# Reshaping a minibinder against protein-L-isoaspartate O-methyltransferase 1

The starting design is a 75-residue helical minibinder that lays its second helix across the strands of bacterial protein-L-isoaspartate O-methyltransferase 1. Every structure and binding outcome here is a prediction, with no measurements behind it.

Target: MTLSEADARNLALRALDRLGGPQAVYRSPRHPFSPTGMRVFTLDDVEIRIRYGEISSPAVIELAGYVFEIREDELILLFRPPSP

Starting binder: MTVMEYYESWRRELKALLREARRKGEKEAAEKARRAVLVVEIFMDLLRADPKNKKYFPGLSAFKNEVARAVRRLL

Binder residues Leu38, Val39, Ile42 and Phe43 cover a hydrophobic patch that includes the target's Val60, Val67, Leu78 and Phe79. Around it, binder Arg34 pairs with target Glu69, and binder Glu41 and Asp45 with target Arg51. The third helix reaches the target's Phe79 and Pro82.

Each step makes substitutions in the baseline, meaning the best binder so far.

## Step 1: Val39Gly and Tyr56Trp

Swap in Val39Gly and Tyr56Trp and the binder ends up far weaker in prediction. Val39 rests against target Leu78 and Phe79, whereas glycine only grazes Leu78. Trp56 finds new contact with target Ala64 and Gly65, but probably cannot offset the lost packing and glycine's poor helix propensity. The starting design stays.

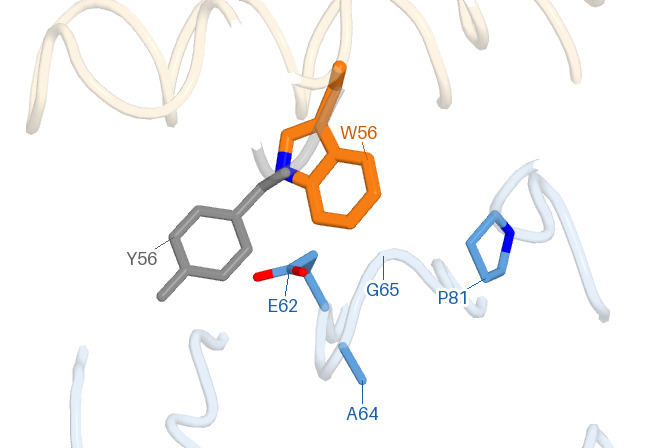
Tyr56Trp, with the old binder overlaid on the new pose: old side chain gray, new one orange, and target Glu62, Ala64, Gly65 and Pro81 blue. Each close-up shows one of several predicted models, with close polar atoms joined by dashes; only those that persist from model to model count as bonds in the text.

## Step 2: Ile42Phe and Ala49Glu

The predicted binding outcome for Ile42Phe with Ala49Glu is a gain over the baseline. Phe42 keeps isoleucine's contacts with target Met38, Val60 and Val67, trading Arg51 for Glu62. Glu49 reaches target Met38, where alanine has no stable partner. Broader coverage may outweigh the loss of binder Glu41's salt bridge. Both substitutions carry forward.

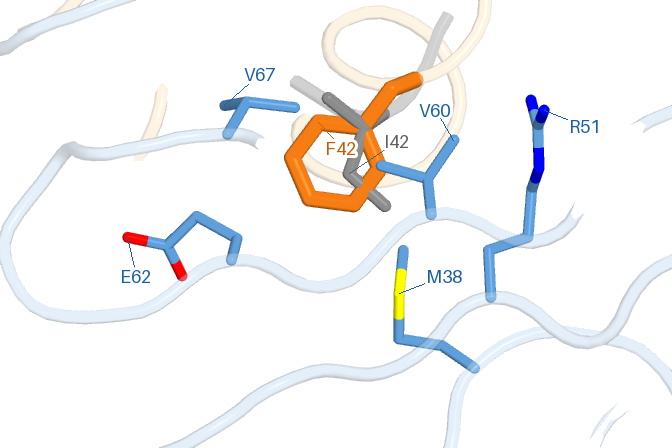
Ile42Phe among target Met38, Arg51, Val60, Glu62 and Val67.

## Step 3: Leu38Gln and Leu60Gln

Leu38Gln with Leu60Gln is a large computed regression from the baseline. Leu38 nestles among target Pro58, Val60, Glu69 and Leu78; glutamine instead hydrogen-bonds to target Arg51, probably a poor exchange for nonpolar burial. Binder position 60 also loses its faint contact with target Phe79.

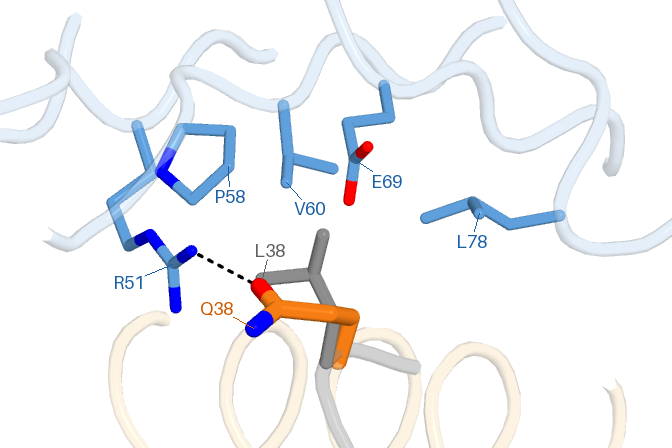
Leu38Gln near target Arg51, Pro58, Val60 and Leu78.

## Step 4: Phe42Ala and Phe63Trp

For Phe42Ala with Phe63Trp, the predicted verdict is a severely impaired binder. In the baseline, Phe42 covers target Met38, Val60, Glu62 and Val67, and binder Phe63 meets target Phe79. The variant cannot be placed reliably, so a cavity at 42 or crowding at 63 remains conjecture.

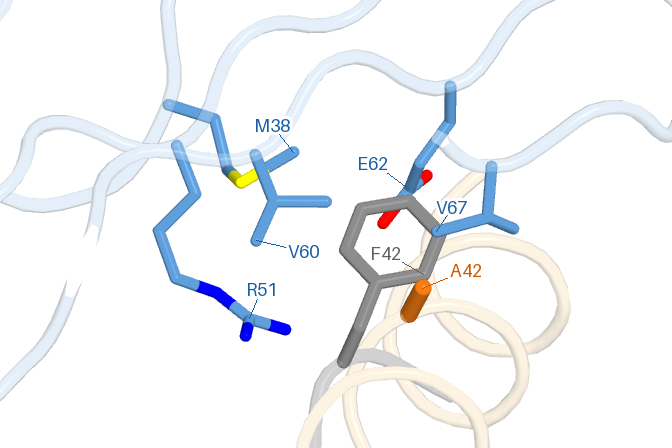
Phe42Ala with target Met38, Val60, Glu62 and Val67.

## Step 5: Arg35Trp and Leu38Asn

The Arg35Trp and Leu38Asn variant, set against the baseline, is predicted to bind far more weakly. Both original side chains lean on target Leu78, with binder Arg35 also reaching target Ile76. No dependable pose emerges, though short, polar asparagine seems ill-suited to replace leucine.

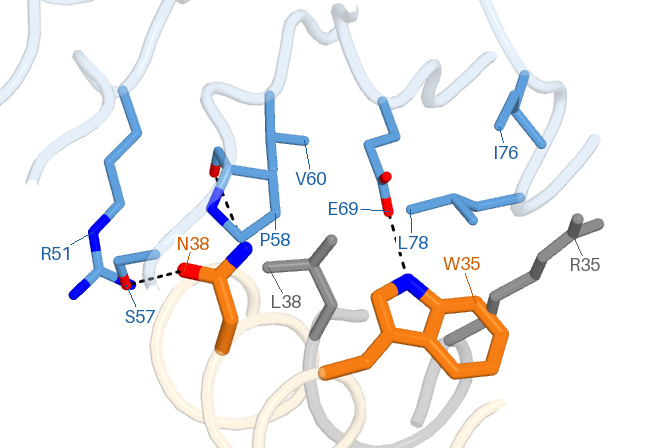
Leu38Asn and Arg35Trp with target Val60, Glu69, Ile76 and Leu78.

## Step 6: Leu47Ala and Gly59Ala

Engineered into the baseline, Leu47Ala and Gly59Ala tighten predicted binding. Position 47 has no stable target contact either way. In the third helix, Gly59 only brushes target Phe79, while alanine sits against both Phe79 and Pro82. Its methyl plausibly fills space and steadies the helix. Binder Tyr56 also gains a hydrogen bond to target Gly65's backbone. Both substitutions are kept.

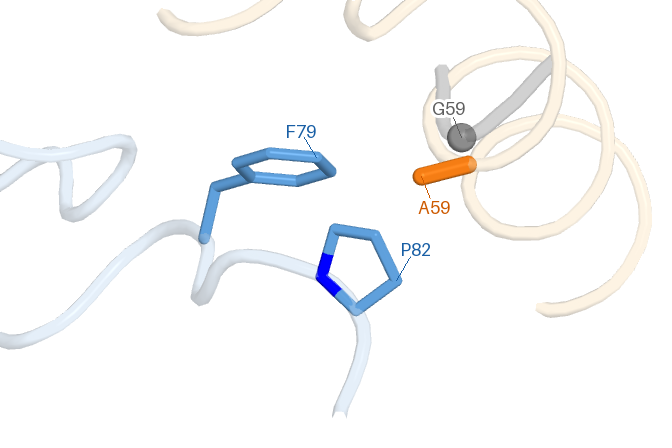
Gly59Ala beside target Phe79 and Pro82.

## Step 7: Phe42Ile and Glu49Ala

Swap in Phe42Ile and Glu49Ala and the binder is expected to bind much like the baseline, which stays. Isoleucine gives up target Met38 but adds Ile61 and Val67, and binder Ala49 leaves that methionine too. The contacts don't clearly explain why undoing step 2 is neutral here.

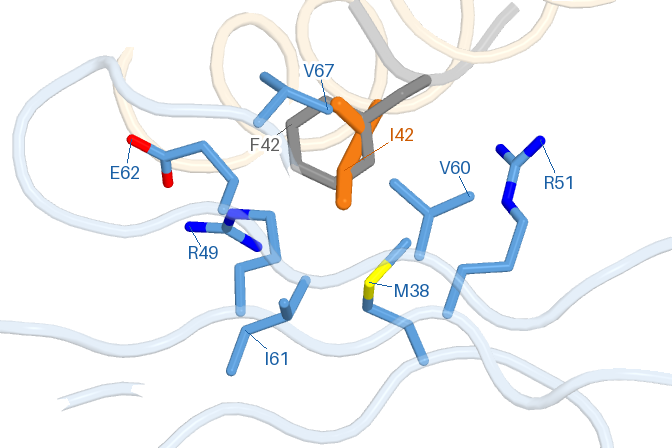
Phe42Ile with target Met38, Val60, Ile61 and Val67.

## Step 8: Asn53Tyr and Lys55Gln

Compared with the baseline, the modelled binding outcome for Asn53Tyr with Lys55Gln is a gain. Neither original third-helix residue engages the target consistently. Tyr53 lies against target Arg49 and Glu62 and hydrogen-bonds to both, a natural role for a ring bearing a hydroxyl. Gln55 remains unengaged, so tyrosine is the likelier contributor, though it is not tested alone. Both join the baseline.

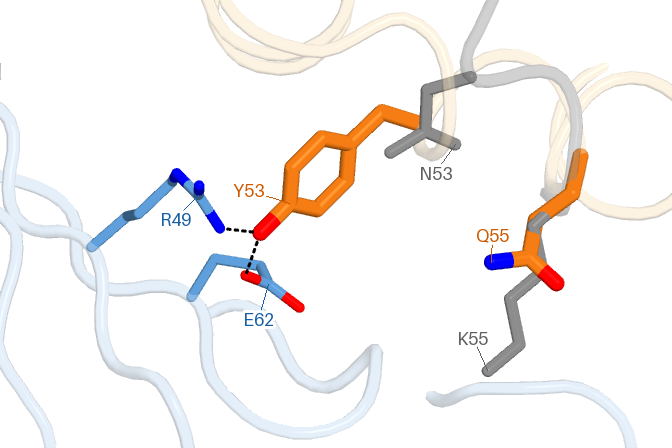
Asn53Tyr and Lys55Gln with target Arg49 and Glu62.

## Step 9: Glu31Gln and Leu38Glu

Glu31Gln with Leu38Glu is a predicted regression. Gln31 loses the salt bridge to target Arg71. Glu38 retains only target Val60 from leucine's packing and brings negative charge near target Glu69. Lost attraction and added repulsion may both matter.

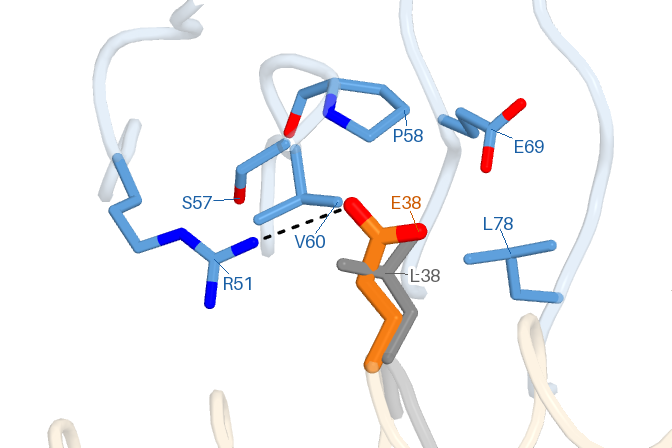
Leu38Glu near target Pro58, Val60, Glu69 and Leu78.

## Step 10: Arg34Gln and Glu49Val

The computed verdict on Arg34Gln with Glu49Val is an impaired binder. Neutral Gln34 avoids arginine's proximity to target Arg71 but forfeits the salt bridge to target Glu69, perhaps the more important interaction. Val49 merely skims target Met38, where glutamate makes fuller contact.

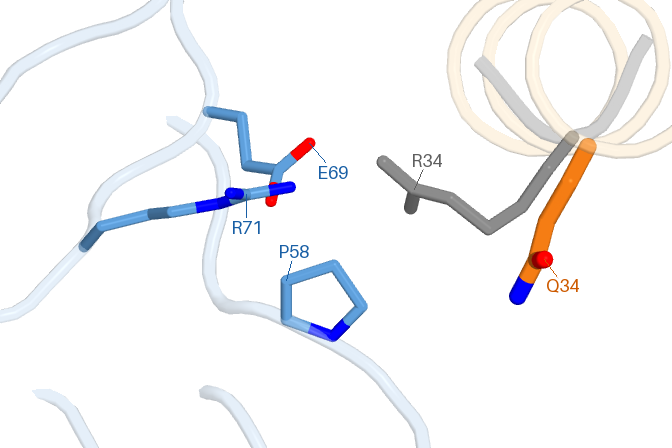
Arg34Gln with target Pro58, Glu69 and Arg71.

## Step 11: Arg35Ile and Leu60Phe

Set against the baseline, Arg35Ile with Leu60Phe is a far weaker binder in prediction. Ile35 keeps target Leu78 but loses Ile76, while binder position 60 touches target Phe79 either way. Binder Glu31's salt bridge also disappears. Arginine's long reach may be useful despite the like charge of target Arg71, or Phe60 may be too bulky.

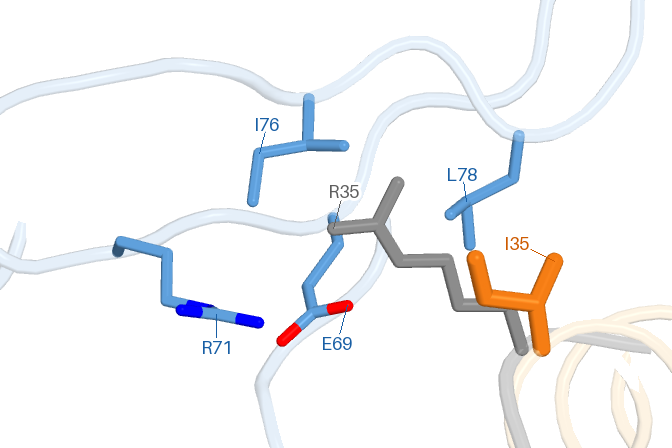
Arg35Ile beside target Arg71, Ile76 and Leu78.

## Step 12: Lys52His and Leu60Ile

Built into the baseline, Lys52His and Leu60Ile loosen modelled binding. Histidine, shorter and mostly neutral, loses lysine's salt bridge to target Glu47, which may cost more than escaping target Arg49's repulsion saves. Ile60 still meets target Phe79, but binder Leu38 slips off target Val60.

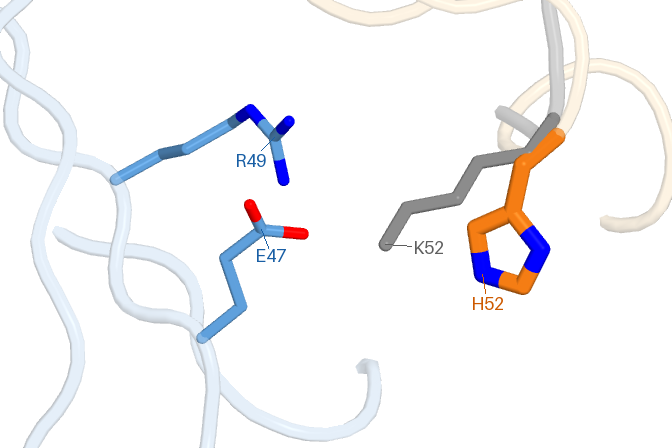
Lys52His with target Glu47 and Arg49.

## Step 13: Arg35Val and Glu41Leu

Swap in Arg35Val and Glu41Leu and predicted binding ends up far weaker. Arg35 spans target Ile76 and Leu78, while binder Glu41 hardly reaches target Arg51. The variant's placement is too uncertain to interpret, though valine's shortness and low helix propensity are possible causes.

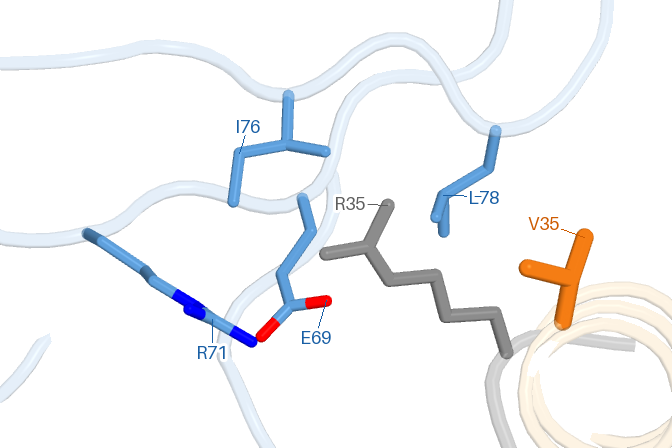
Arg35Val with target Arg71, Ile76 and Leu78.

## Step 14: Phe42Tyr and Leu46Glu

The predicted binding outcome for Phe42Tyr with Leu46Glu is a loss. Tyr42 hydrogen-bonds to target Glu62 but abandons Met38, Arg51, Val60, Ile61 and Val67. Binder Glu46 replaces leucine's packing against target Met38, Arg49 and Glu62 with a salt bridge to that arginine. These polar bonds apparently fail to repay the lost burial.

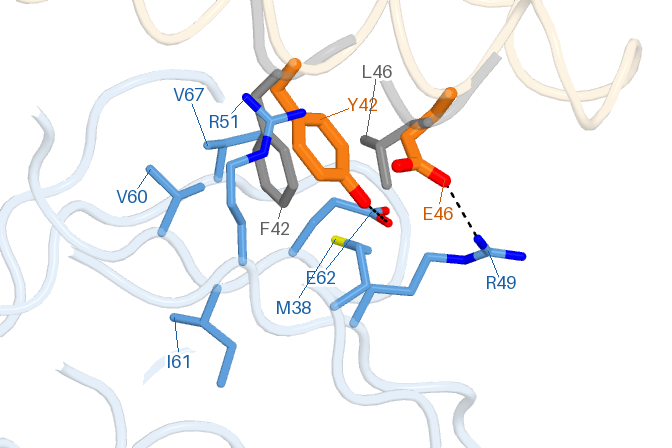
Phe42Tyr and Leu46Glu among target Met38, Arg49, Val60 and Glu62.

## Step 15: Val39Leu and Leu46Ala

Val39Leu with Leu46Ala gives essentially no computed change from the baseline, which is retained. Leu39 holds target Phe79 and exchanges Leu78 for Val67. Binder Ala46 keeps only target Met38, but new salt bridges from binder Glu41 and Glu49 to target Arg51 and Arg49, respectively, may compensate.

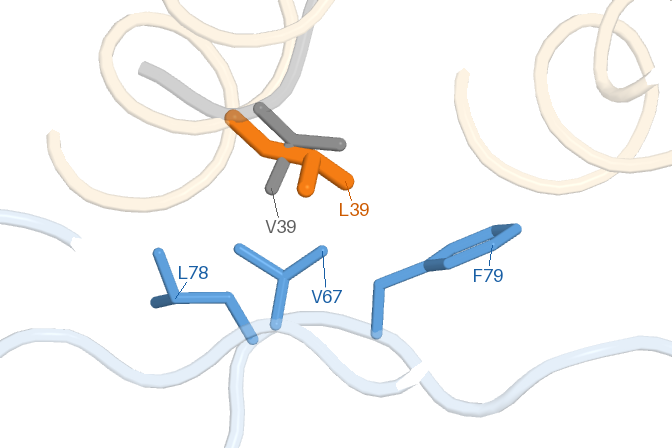
Val39Leu beside target Val67, Leu78 and Phe79.

## Step 16: Phe42Ile and Asp50Glu

For Phe42Ile with Asp50Glu, the modelled verdict is impaired binding. Ile42 loses target Ile61 and Glu62, and in the binder's loop, Glu50 drops aspartate's salt bridge to target Arg49. Since isoleucine is tolerated in step 7, the cost may come from Glu50 or the changed background.

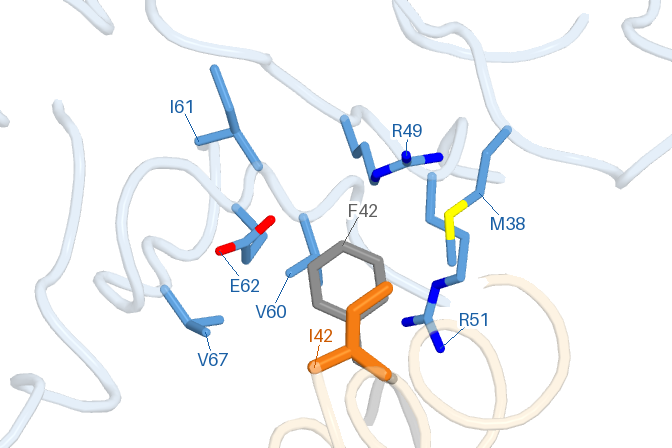
Phe42Ile with target Val60, Ile61, Glu62 and Val67.

## Step 17: Val39Arg and Lys52Glu

Against the baseline, the Val39Arg and Lys52Glu variant is predicted to be a far weaker binder. It has no trustworthy pose. Judging from the baseline, Arg39 would push charge against target Leu78 and Phe79, while binder Glu52 could repel target Glu47, lysine's partner.

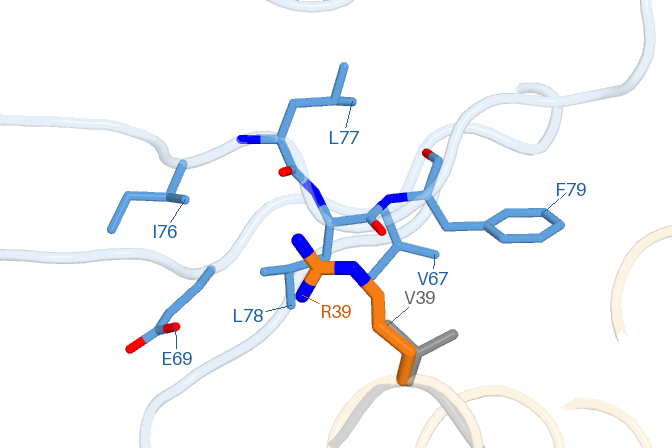
Val39Arg, overlaid on the earlier design's pose, with target Val67, Leu78 and Phe79.

## What this target wants

The best design comes from step 8 and carries Ile42Phe, Leu47Ala, Ala49Glu, Asn53Tyr, Lys55Gln and Gly59Ala. It is predicted to bind far better than the start, with a confidently modelled interface.

Final binder: MTVMEYYESWRRELKALLREARRKGEKEAAEKARRAVLVVEFFMDLAREDPKYKQYFPALSAFKNEVARAVRRLL

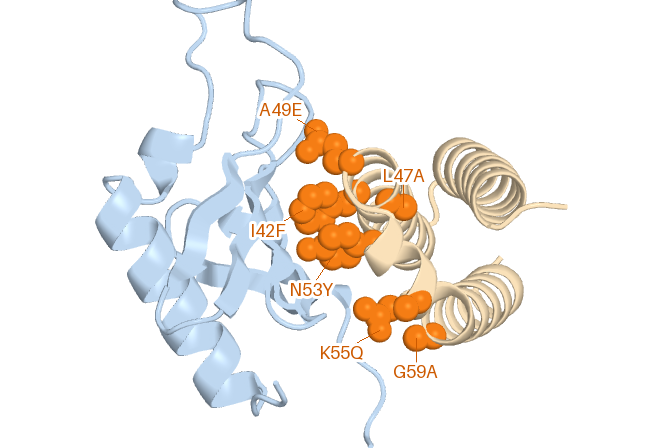
The final complex, target pale blue and binder pale orange, with side chains that differ from the start as orange spheres.

The predictions favor a nonpolar face on the binder's second helix: Leu38, valine or leucine at 39, Phe42 (isoleucine in some backgrounds) and Phe43, covering target Val60, Val67, Leu78 and Phe79. On the third helix, they favor small Ala59 and Leu60 beside target Phe79, and Tyr53 across target Arg49 and Glu62.

At the rim, they favor keeping binder Arg35's long side chain and the salt bridges from binder Glu31, Arg34, Asp45, Asp50 and Lys52 to target Arg71, Glu69, Arg51, Arg49 and Glu47, respectively.

They disfavor variants with polar residues at binder position 38, glycine or arginine at 39, alanine or tyrosine at 42, or hydrophobic replacements at 35. Because every step pairs two substitutions, these single-position preferences remain inferences.